Substitutions in a minibinder against a TfoX/Sxy family protein

A phenylalanine in a short loop between two strands was the most distinctive residue of this site on a TfoX/Sxy family protein from Phaeodactylibacter sp. The binder was a helical chain of 72 residues. All structures and binding effects here were model predictions, and experiments might show otherwise.

Target sequence: MALSQDYIDFLMDQLSGFGEVSYKKMFGGAGFYKDGVMFGGIMYDELHFKVDDETRPLYEERGMKPFAPGNKKTKGLPLYYCVPVEVVEDRDELARWASRALKAAKGGK

Starting binder: SVEERLEKVIEEAYKAKAELLKKNGNKEYLSELQRYVDKAKEAKTEEEKEKALELLVDALEFLKMAISYMKQ

Folding the sequences together gives this model.
């Protein structure tokens, strides 16, 4: 499935309130960066953000699932969750959720 | 050392290639991953090695997510 440039452009516009965000296409999707740190990406045409233990309930209470459920024993990789569509459509909420994702990304090793 | 970290991440990249092959891996993904690995092997200065390491780590993290999505 090919990644749509129109979708990337849409997400970049929605993220404009978060600050200077850049992206890099890779492996059929795109990674989103701020301050040189990857905080999320597009996989299978859906936006995903990094989470930590503090933010995970925000996603789960909306029914979002992690990419690798059950891989909690090893702390090797940060978990990513699909971002709820109502958050993506609200620039102010998206900026807040992106900020939490960046913090989660910076907190990981 | 950066060299030791690069060697470990390159080893992880080859494990990810094996996982892609098991899942009838996309040839473009395999080639893309190899390009990141090649850049890491070609790096000469400490600065080049650090940059190649950062890029390969990000690429591998993203690829592992993509592979996990394929399993679901």
């Amino acid at each position: 499935m090919a990644l749509s440039q129109d979708y990337i452009d849409f997400l970049m516009d929605q993220l404009s309130g978060f600050g200077e965000v850049s992206y890099k296409k890779m492996f059929g999707g795109a990674g989103f960066y701020k301050d040189g740190v990857m905080f999320g990406g597009i996989m299978y045409d859906e936006l995903h953000f990094k989470v930590d233990d503090e933010t995970r309930p925000l996603y789960e209470e909306r029914g979002m699932k992690p990419f690798a459920p059950g891989n909690k024993k090893t702390k090797g990789l940060p978990l990513y969750y699909c971002v709820p569509v109502e958050v993506v459509e609200d620039r102010d909420e998206l900026a807040r959720w992106a900020s939490r994702a960046l913090k989660a990304a910076k907190g990981g090793k | 050392s950066v060299e030791e970290r690069l060697e470990k991440v390159i080893e992880e990249a080859y494990k990810a290639k094996a996982e892609l092959l098991k899942k009838n891996g996309n040839k473009e993904y395999l080639s893309e991953l190899q390009r990141y690995v090649d850049k890491a092997k070609e790096a000469k200065t400490e600065e080049e090695k650090e940059k190649a390491l950062e890029l390969l780590v990000d690429a591998l993290e993203f690829l592992k997510m993509a592979i996990s999505y394929m399993k679901q």

That phenylalanine, target F27, lay between the binder's helices 2 and 3, with helix 3 continuing across the neighboring strands. Each variant was made from, and compared with, the best design up to that point, called the working design.

F62->I left the binder's predicted hold on the target much tighter. In helix 3, the phenylalanine had touched target M26, F27, G29, A30, G31 and M43. Isoleucine kept M26 and F27 and reached M38, while binder Y36 picked up target M26. An aliphatic side chain may have fitted these methionines better than a rigid ring. This became the working design.

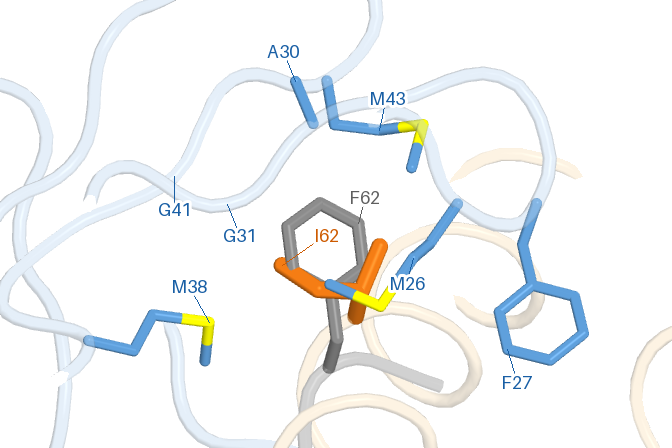
F62->I near target M26, F27 and M38, with the old side chain gray, the new one orange and target residues blue. Only one of the repeated predictions is pictured each time, with dashes for its possible hydrogen bonds; the text goes by what most predictions agree on, which may be fewer bonds.

With E32->N + E61->L + I62->V + K64->A, predicted binding weakened sharply, and no reliable pose emerged. The variant gave up binder E32, which had hydrogen bonded to the target's F27 backbone, and E61, which had paired with target K50 and Y80. Either loss could have mattered, as could the shorter side chains at 62 and 64.

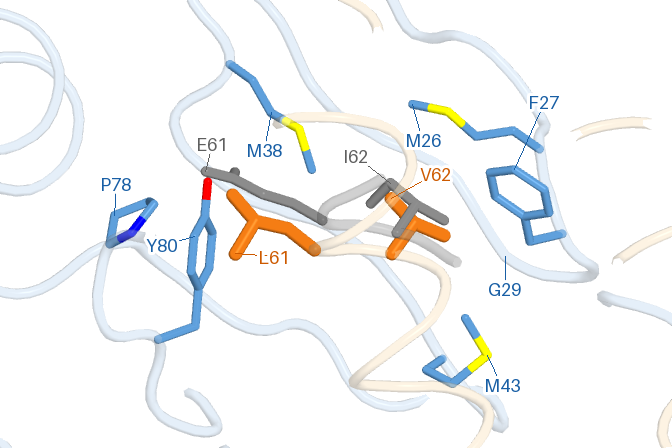
I62->V and E61->L near target M26, F27, M38 and Y80.

Computed for E32->Y + L63->M + K64->Y + A66->F: much weaker binding. The complex could not be placed with confidence. Binder E32 and L63 had both touched target F27, and little A66 had rested against target M43, so larger replacements may have crowded the interface.

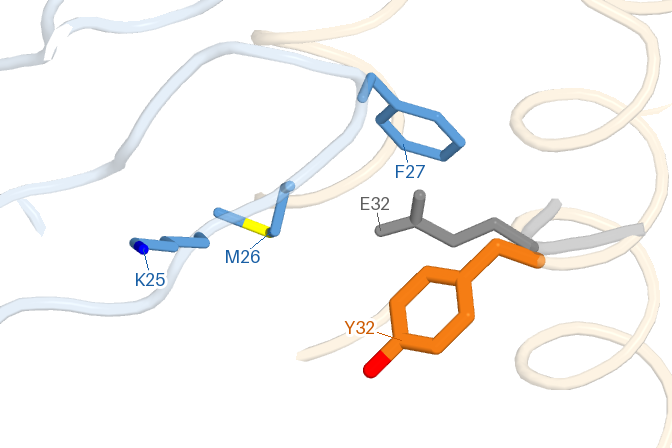
E32->Y near target M26 and F27, with the variant laid onto the earlier design's pose.

Once E32->Y + D58->M + E61->L + S68->L was introduced, the modeled interaction weakened greatly, again without a trustworthy pose. The binder lost the carboxylates that had bonded to the target's F27 backbone, Y33, K50 and Y80. Methionine and leucine could not stand in for such polar partners, though no single substitution could be blamed.

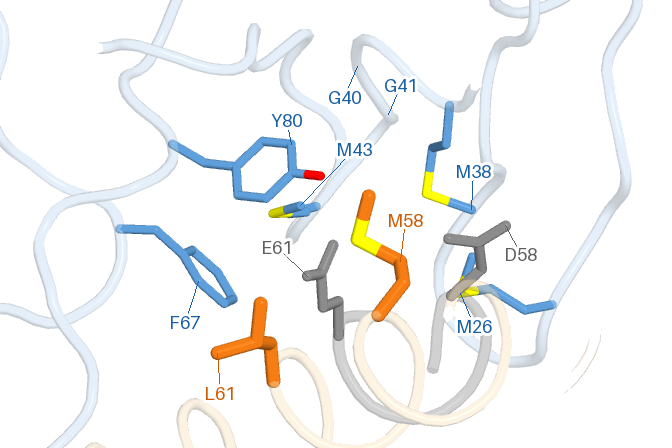
E61->L and D58->M near target M26, M38 and Y80.

By prediction, Y29->K + I62->L + K64->Y + S68->A left the binder binding about as tightly. Binder K29 still lay against target F27, without the tyrosine's backbone hydrogen bond. L62 traded target F27 for A30, Y64 met target L77 instead of P69, and A68 only grazed target F67. Gains and losses may have canceled, and the working design stayed.

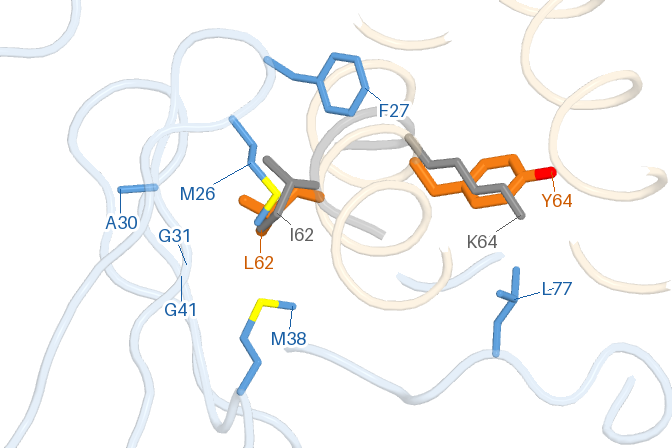
I62->L and K64->Y near target M26, A30, M38 and L77.

Modeling suggested that, upon Y29->R + E32->G + I62->M + K64->V, the binder lost much of its affinity. No dependable pose remained to inspect. Both helix 2 residues that had bonded to the target's F27 backbone were replaced, and glycine could also have loosened that helix.

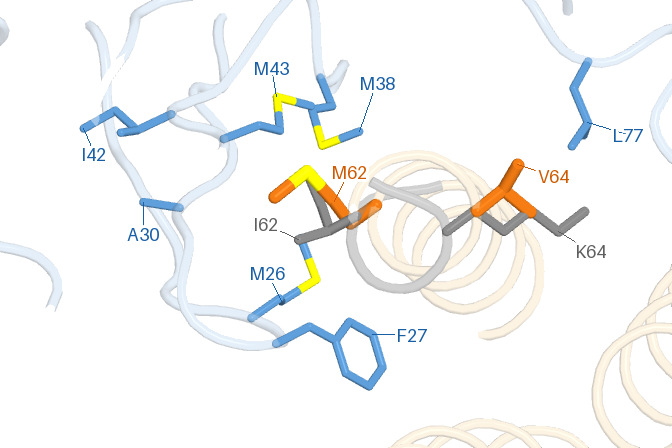
I62->M and K64->V near target M26, F27, M38 and L77.

Y29->K + L33->I + I62->M + M65->I left the predicted hold looser. Binder K29 and I33 still touched target F27, and M62 left it to spread over target G29, A30 and M43. I65 lacked the methionine's contact with target H48, and binder E61 stopped packing against target Y80. Beta-branched isoleucine may have suited 33 or 65 poorly, but neither was tested alone.

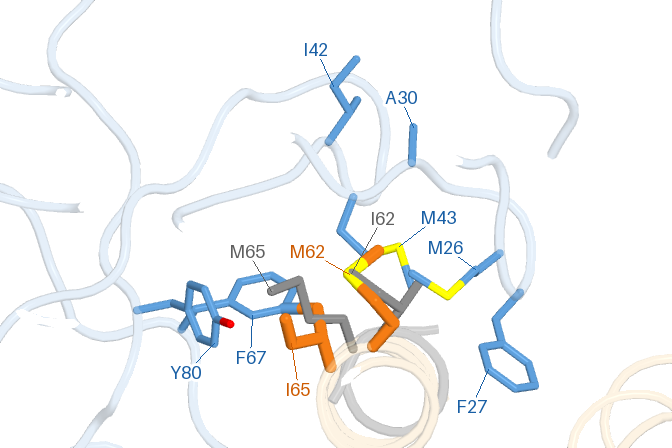
I62->M and M65->I near target M26, A30, M43 and F67.

With E32->V alone, computed binding weakened drastically, and the pose became uncertain. The glutamate had lain along target M26 and F27 and hydrogen bonded to the F27 backbone, which valine's side chain could not do. Every variant that replaced E32 lost its pose, suggesting that this residue anchored the loop.

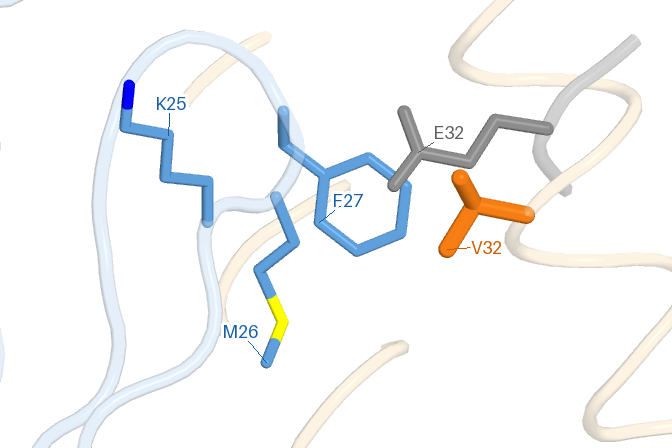
E32->V beside target K25, M26 and F27.

Computed for Y29->G: far weaker binding. The tyrosine had both covered target F27 and bonded to its backbone, whereas glycine hardly reached it. Binder Y36 also lost target M26. Lost packing and a more flexible helix 2 were both plausible causes.

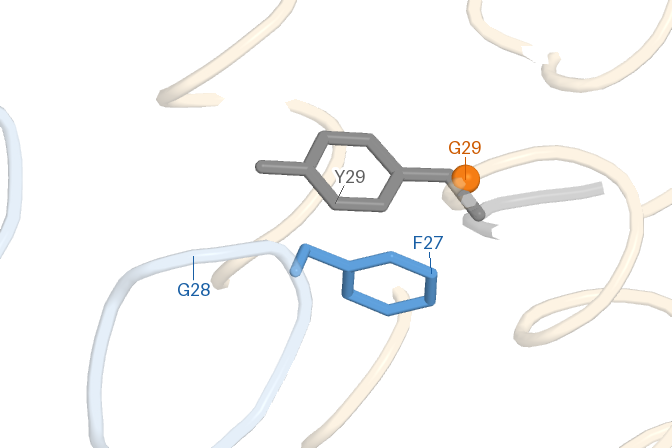
Y29->G beside target F27 and G28.

Once D58->Y was introduced, the predicted interaction weakened. The aspartate had hydrogen bonded to target Y33. The larger tyrosine leaned on target K24, M26 and Y33, and the binder shifted. Binder E61 now bonded to target Y33 and abandoned K50 and Y80, so the added packing apparently cost a better polar arrangement.

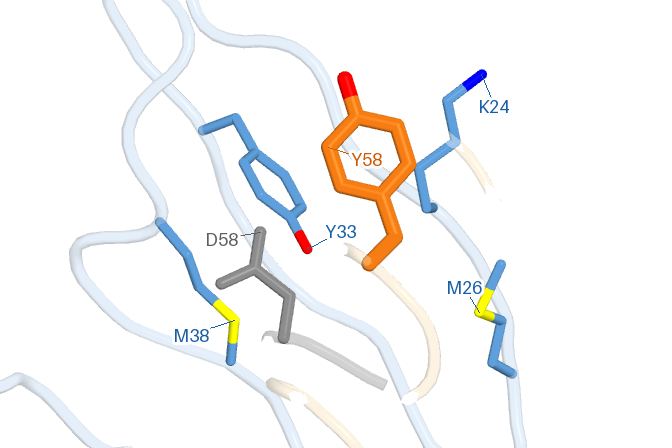
D58->Y near target K24, M26, Y33 and M38.

In the model, Y29->M left the binder binding about as tightly, and it was not carried forward. Methionine stayed against target F27 without the backbone hydrogen bond. Set beside the glycine result, this suggested that position 29 needed a substantial side chain more than it needed that bond.

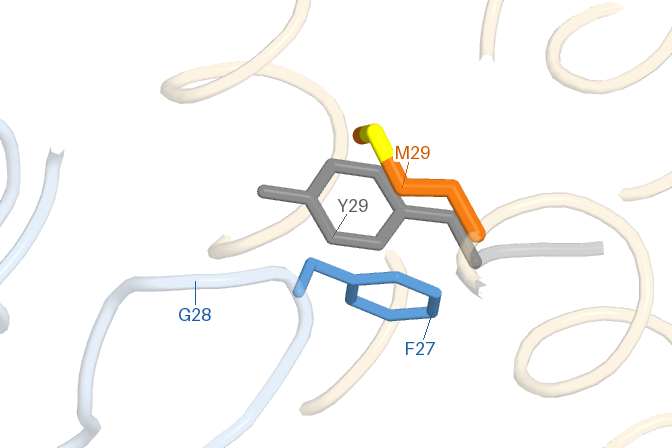
Y29->M beside target F27 and G28.

Modeling suggested that, upon K64->Y, the binder gained affinity. Lysine had touched only target P69, while tyrosine covered P69, G70 and L77, probably because a flat ring lay well against this loop surface. Binder E61 also reached target P78, and binder Y69 bonded to target E46. The variant became the working design. The same tyrosine had appeared in earlier combinations that brought no gain, where its companions may have masked it.

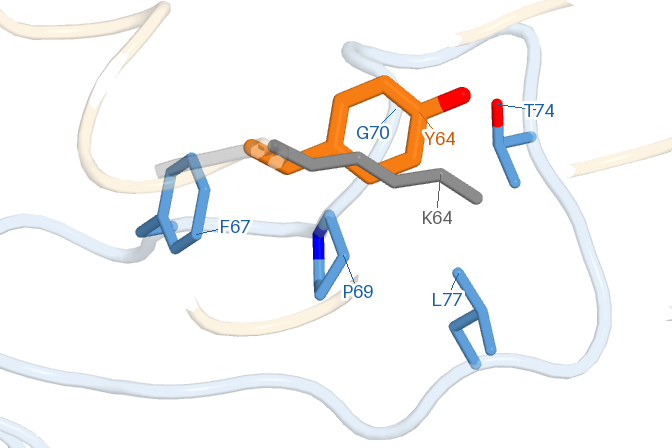
K64->Y near target P69, G70 and L77.

V57->T + L60->T + I62->M + M65->L left the predicted hold tighter, and all were carried forward. Binder positions 57 and 60 had no consistent target contact before or after. M62 exchanged target F27 for A30 while keeping M26, G31 and M38, and L65 retained target M43, H48, F67 and Y80. Some contacts disappeared, including binder Y64 with target L77 and the bond to target E46. The contacts did not explain the gain, and no substitution could take sole credit.

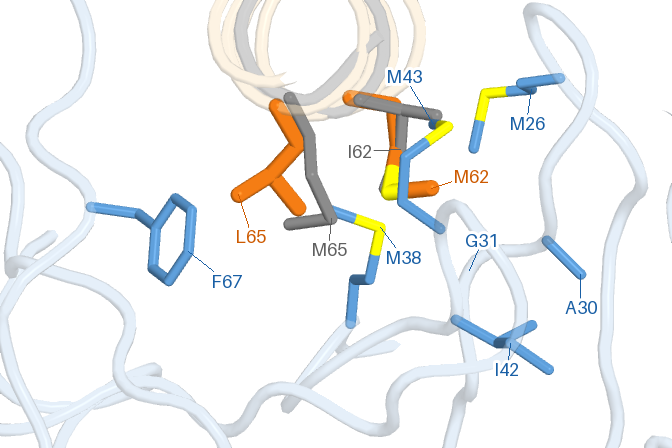
I62->M and M65->L near target M26, A30, M38, M43 and F67.

With L63->Y, modeled binding weakened greatly. Tyrosine touched target F27 just as leucine had, and binder M62 gained that contact too, so the contacts gave no explanation. Possibly the bulkier, more polar side chain fitted badly where the binder's helices enclosed the target ring.

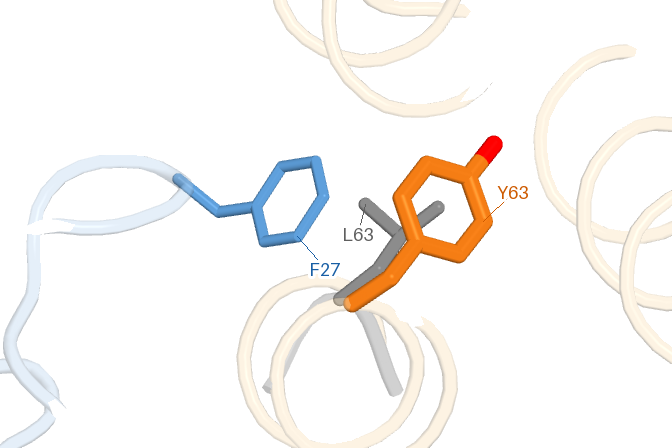
L63->Y beside target F27.

Computed for Y64->L + L65->M + A66->F + Y69->R: much weaker binding. Binder R69 formed a salt bridge with target E46, and the backbone of F66 bonded to target Y44. However, both positions lost target M43, L64 left target P69 and G70 for L77, and M65 lost target H48. Binder Y36 also came off target M26 and F27. The new polar contacts apparently did not repay the lost packing.

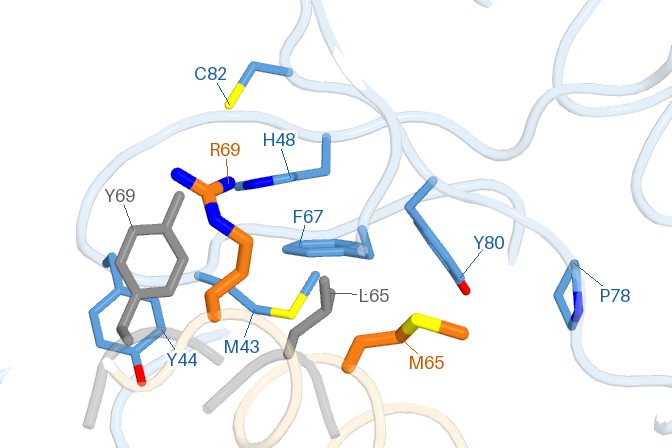
Y69->R and L65->M near target M43, Y44, H48 and F67.

Once L33->M + E61->N + L65->P + A66->I was introduced, the predicted interaction weakened severely. Binder M33 kept target F27, but the shorter, neutral N61 lost target K50 and Y80. P65 slipped off target M43, H48 and Y80, and I66 exchanged target M43 for a backbone bond to Y44. Proline may also have distorted helix 3.

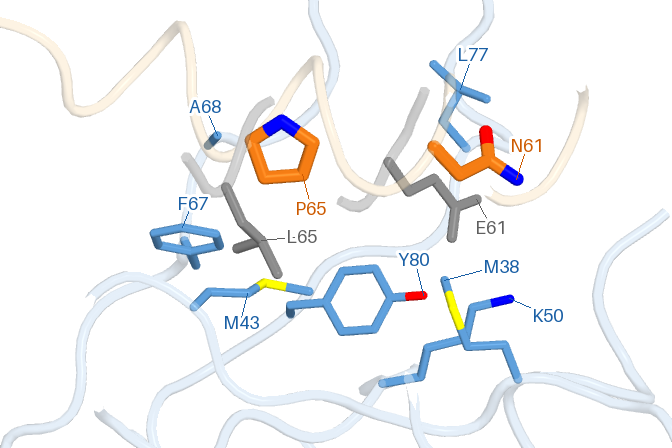
L65->P and E61->N near target M43, K50, F67 and Y80.

By prediction, E19->H + Y36->L + D58->Q + E61->Y left the binder binding far less tightly. H19, in helix 1, newly touched target G70 and N71, and Q58 preserved the bond to target Y33. But L36 lost target K24, M26 and F27, and Y61 lay on target M38 and Y80 without the salt bridge or hydrogen bond. Binder E32 also lost its bond to the target loop. These losses probably outweighed the additions.

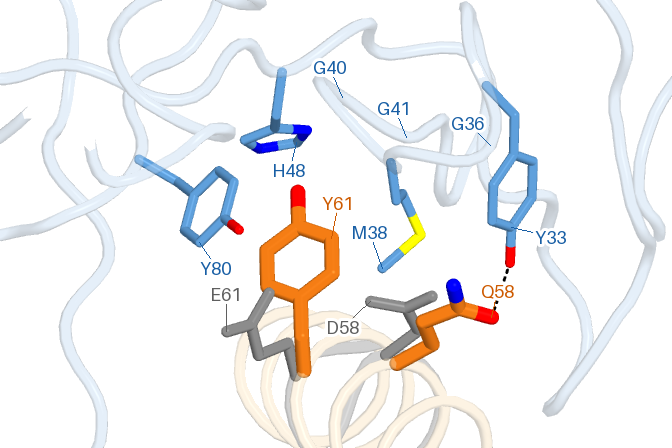
E61->Y and D58->Q near target Y33, M38 and Y80.

The best design overall carried V57->T + L60->T + F62->M + K64->Y + M65->L. It was predicted to bind far better than the starting binder, with a confidently modeled interface.

Final binder: SVEERLEKVIEEAYKAKAELLKKNGNKEYLSELQRYVDKAKEAKTEEEKEKALELLTDATEMLYLAISYMKQ

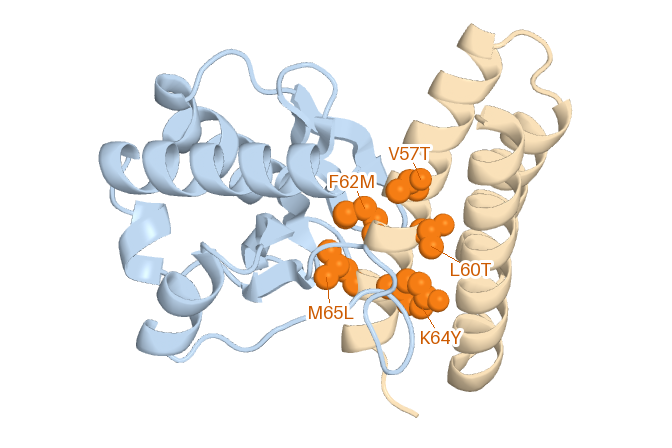
The whole final complex, with the target pale blue, the binder pale orange and side chains that differ from the start as orange spheres.

The predictions favored a binder that enclosed target F27, with glutamate at binder position 32 bonding to the loop backbone, tyrosine or methionine at 29, and leucine at 63. Binder L33, Y36 and A59 completed that enclosure. Against target M26 and M38, they favored an aliphatic residue at 62: isoleucine, or methionine as part of the final combination. Tyrosine at 64 suited the target loop around P69. Leucine or methionine at 65, with A66 and Y69, covered the target patch around M43, H48 and F67, though the evidence there came only from combined substitutions.

The predictions also favored keeping binder D58 paired with target Y33, and binder E61 with target K50 and Y80, although E61 was never changed alone. The clearest things to avoid were replacing E32, glycine at 29, and tyrosine at 58 or 63. Proline at 65 and larger residues at 66 appeared only in combinations predicted to bind much more weakly.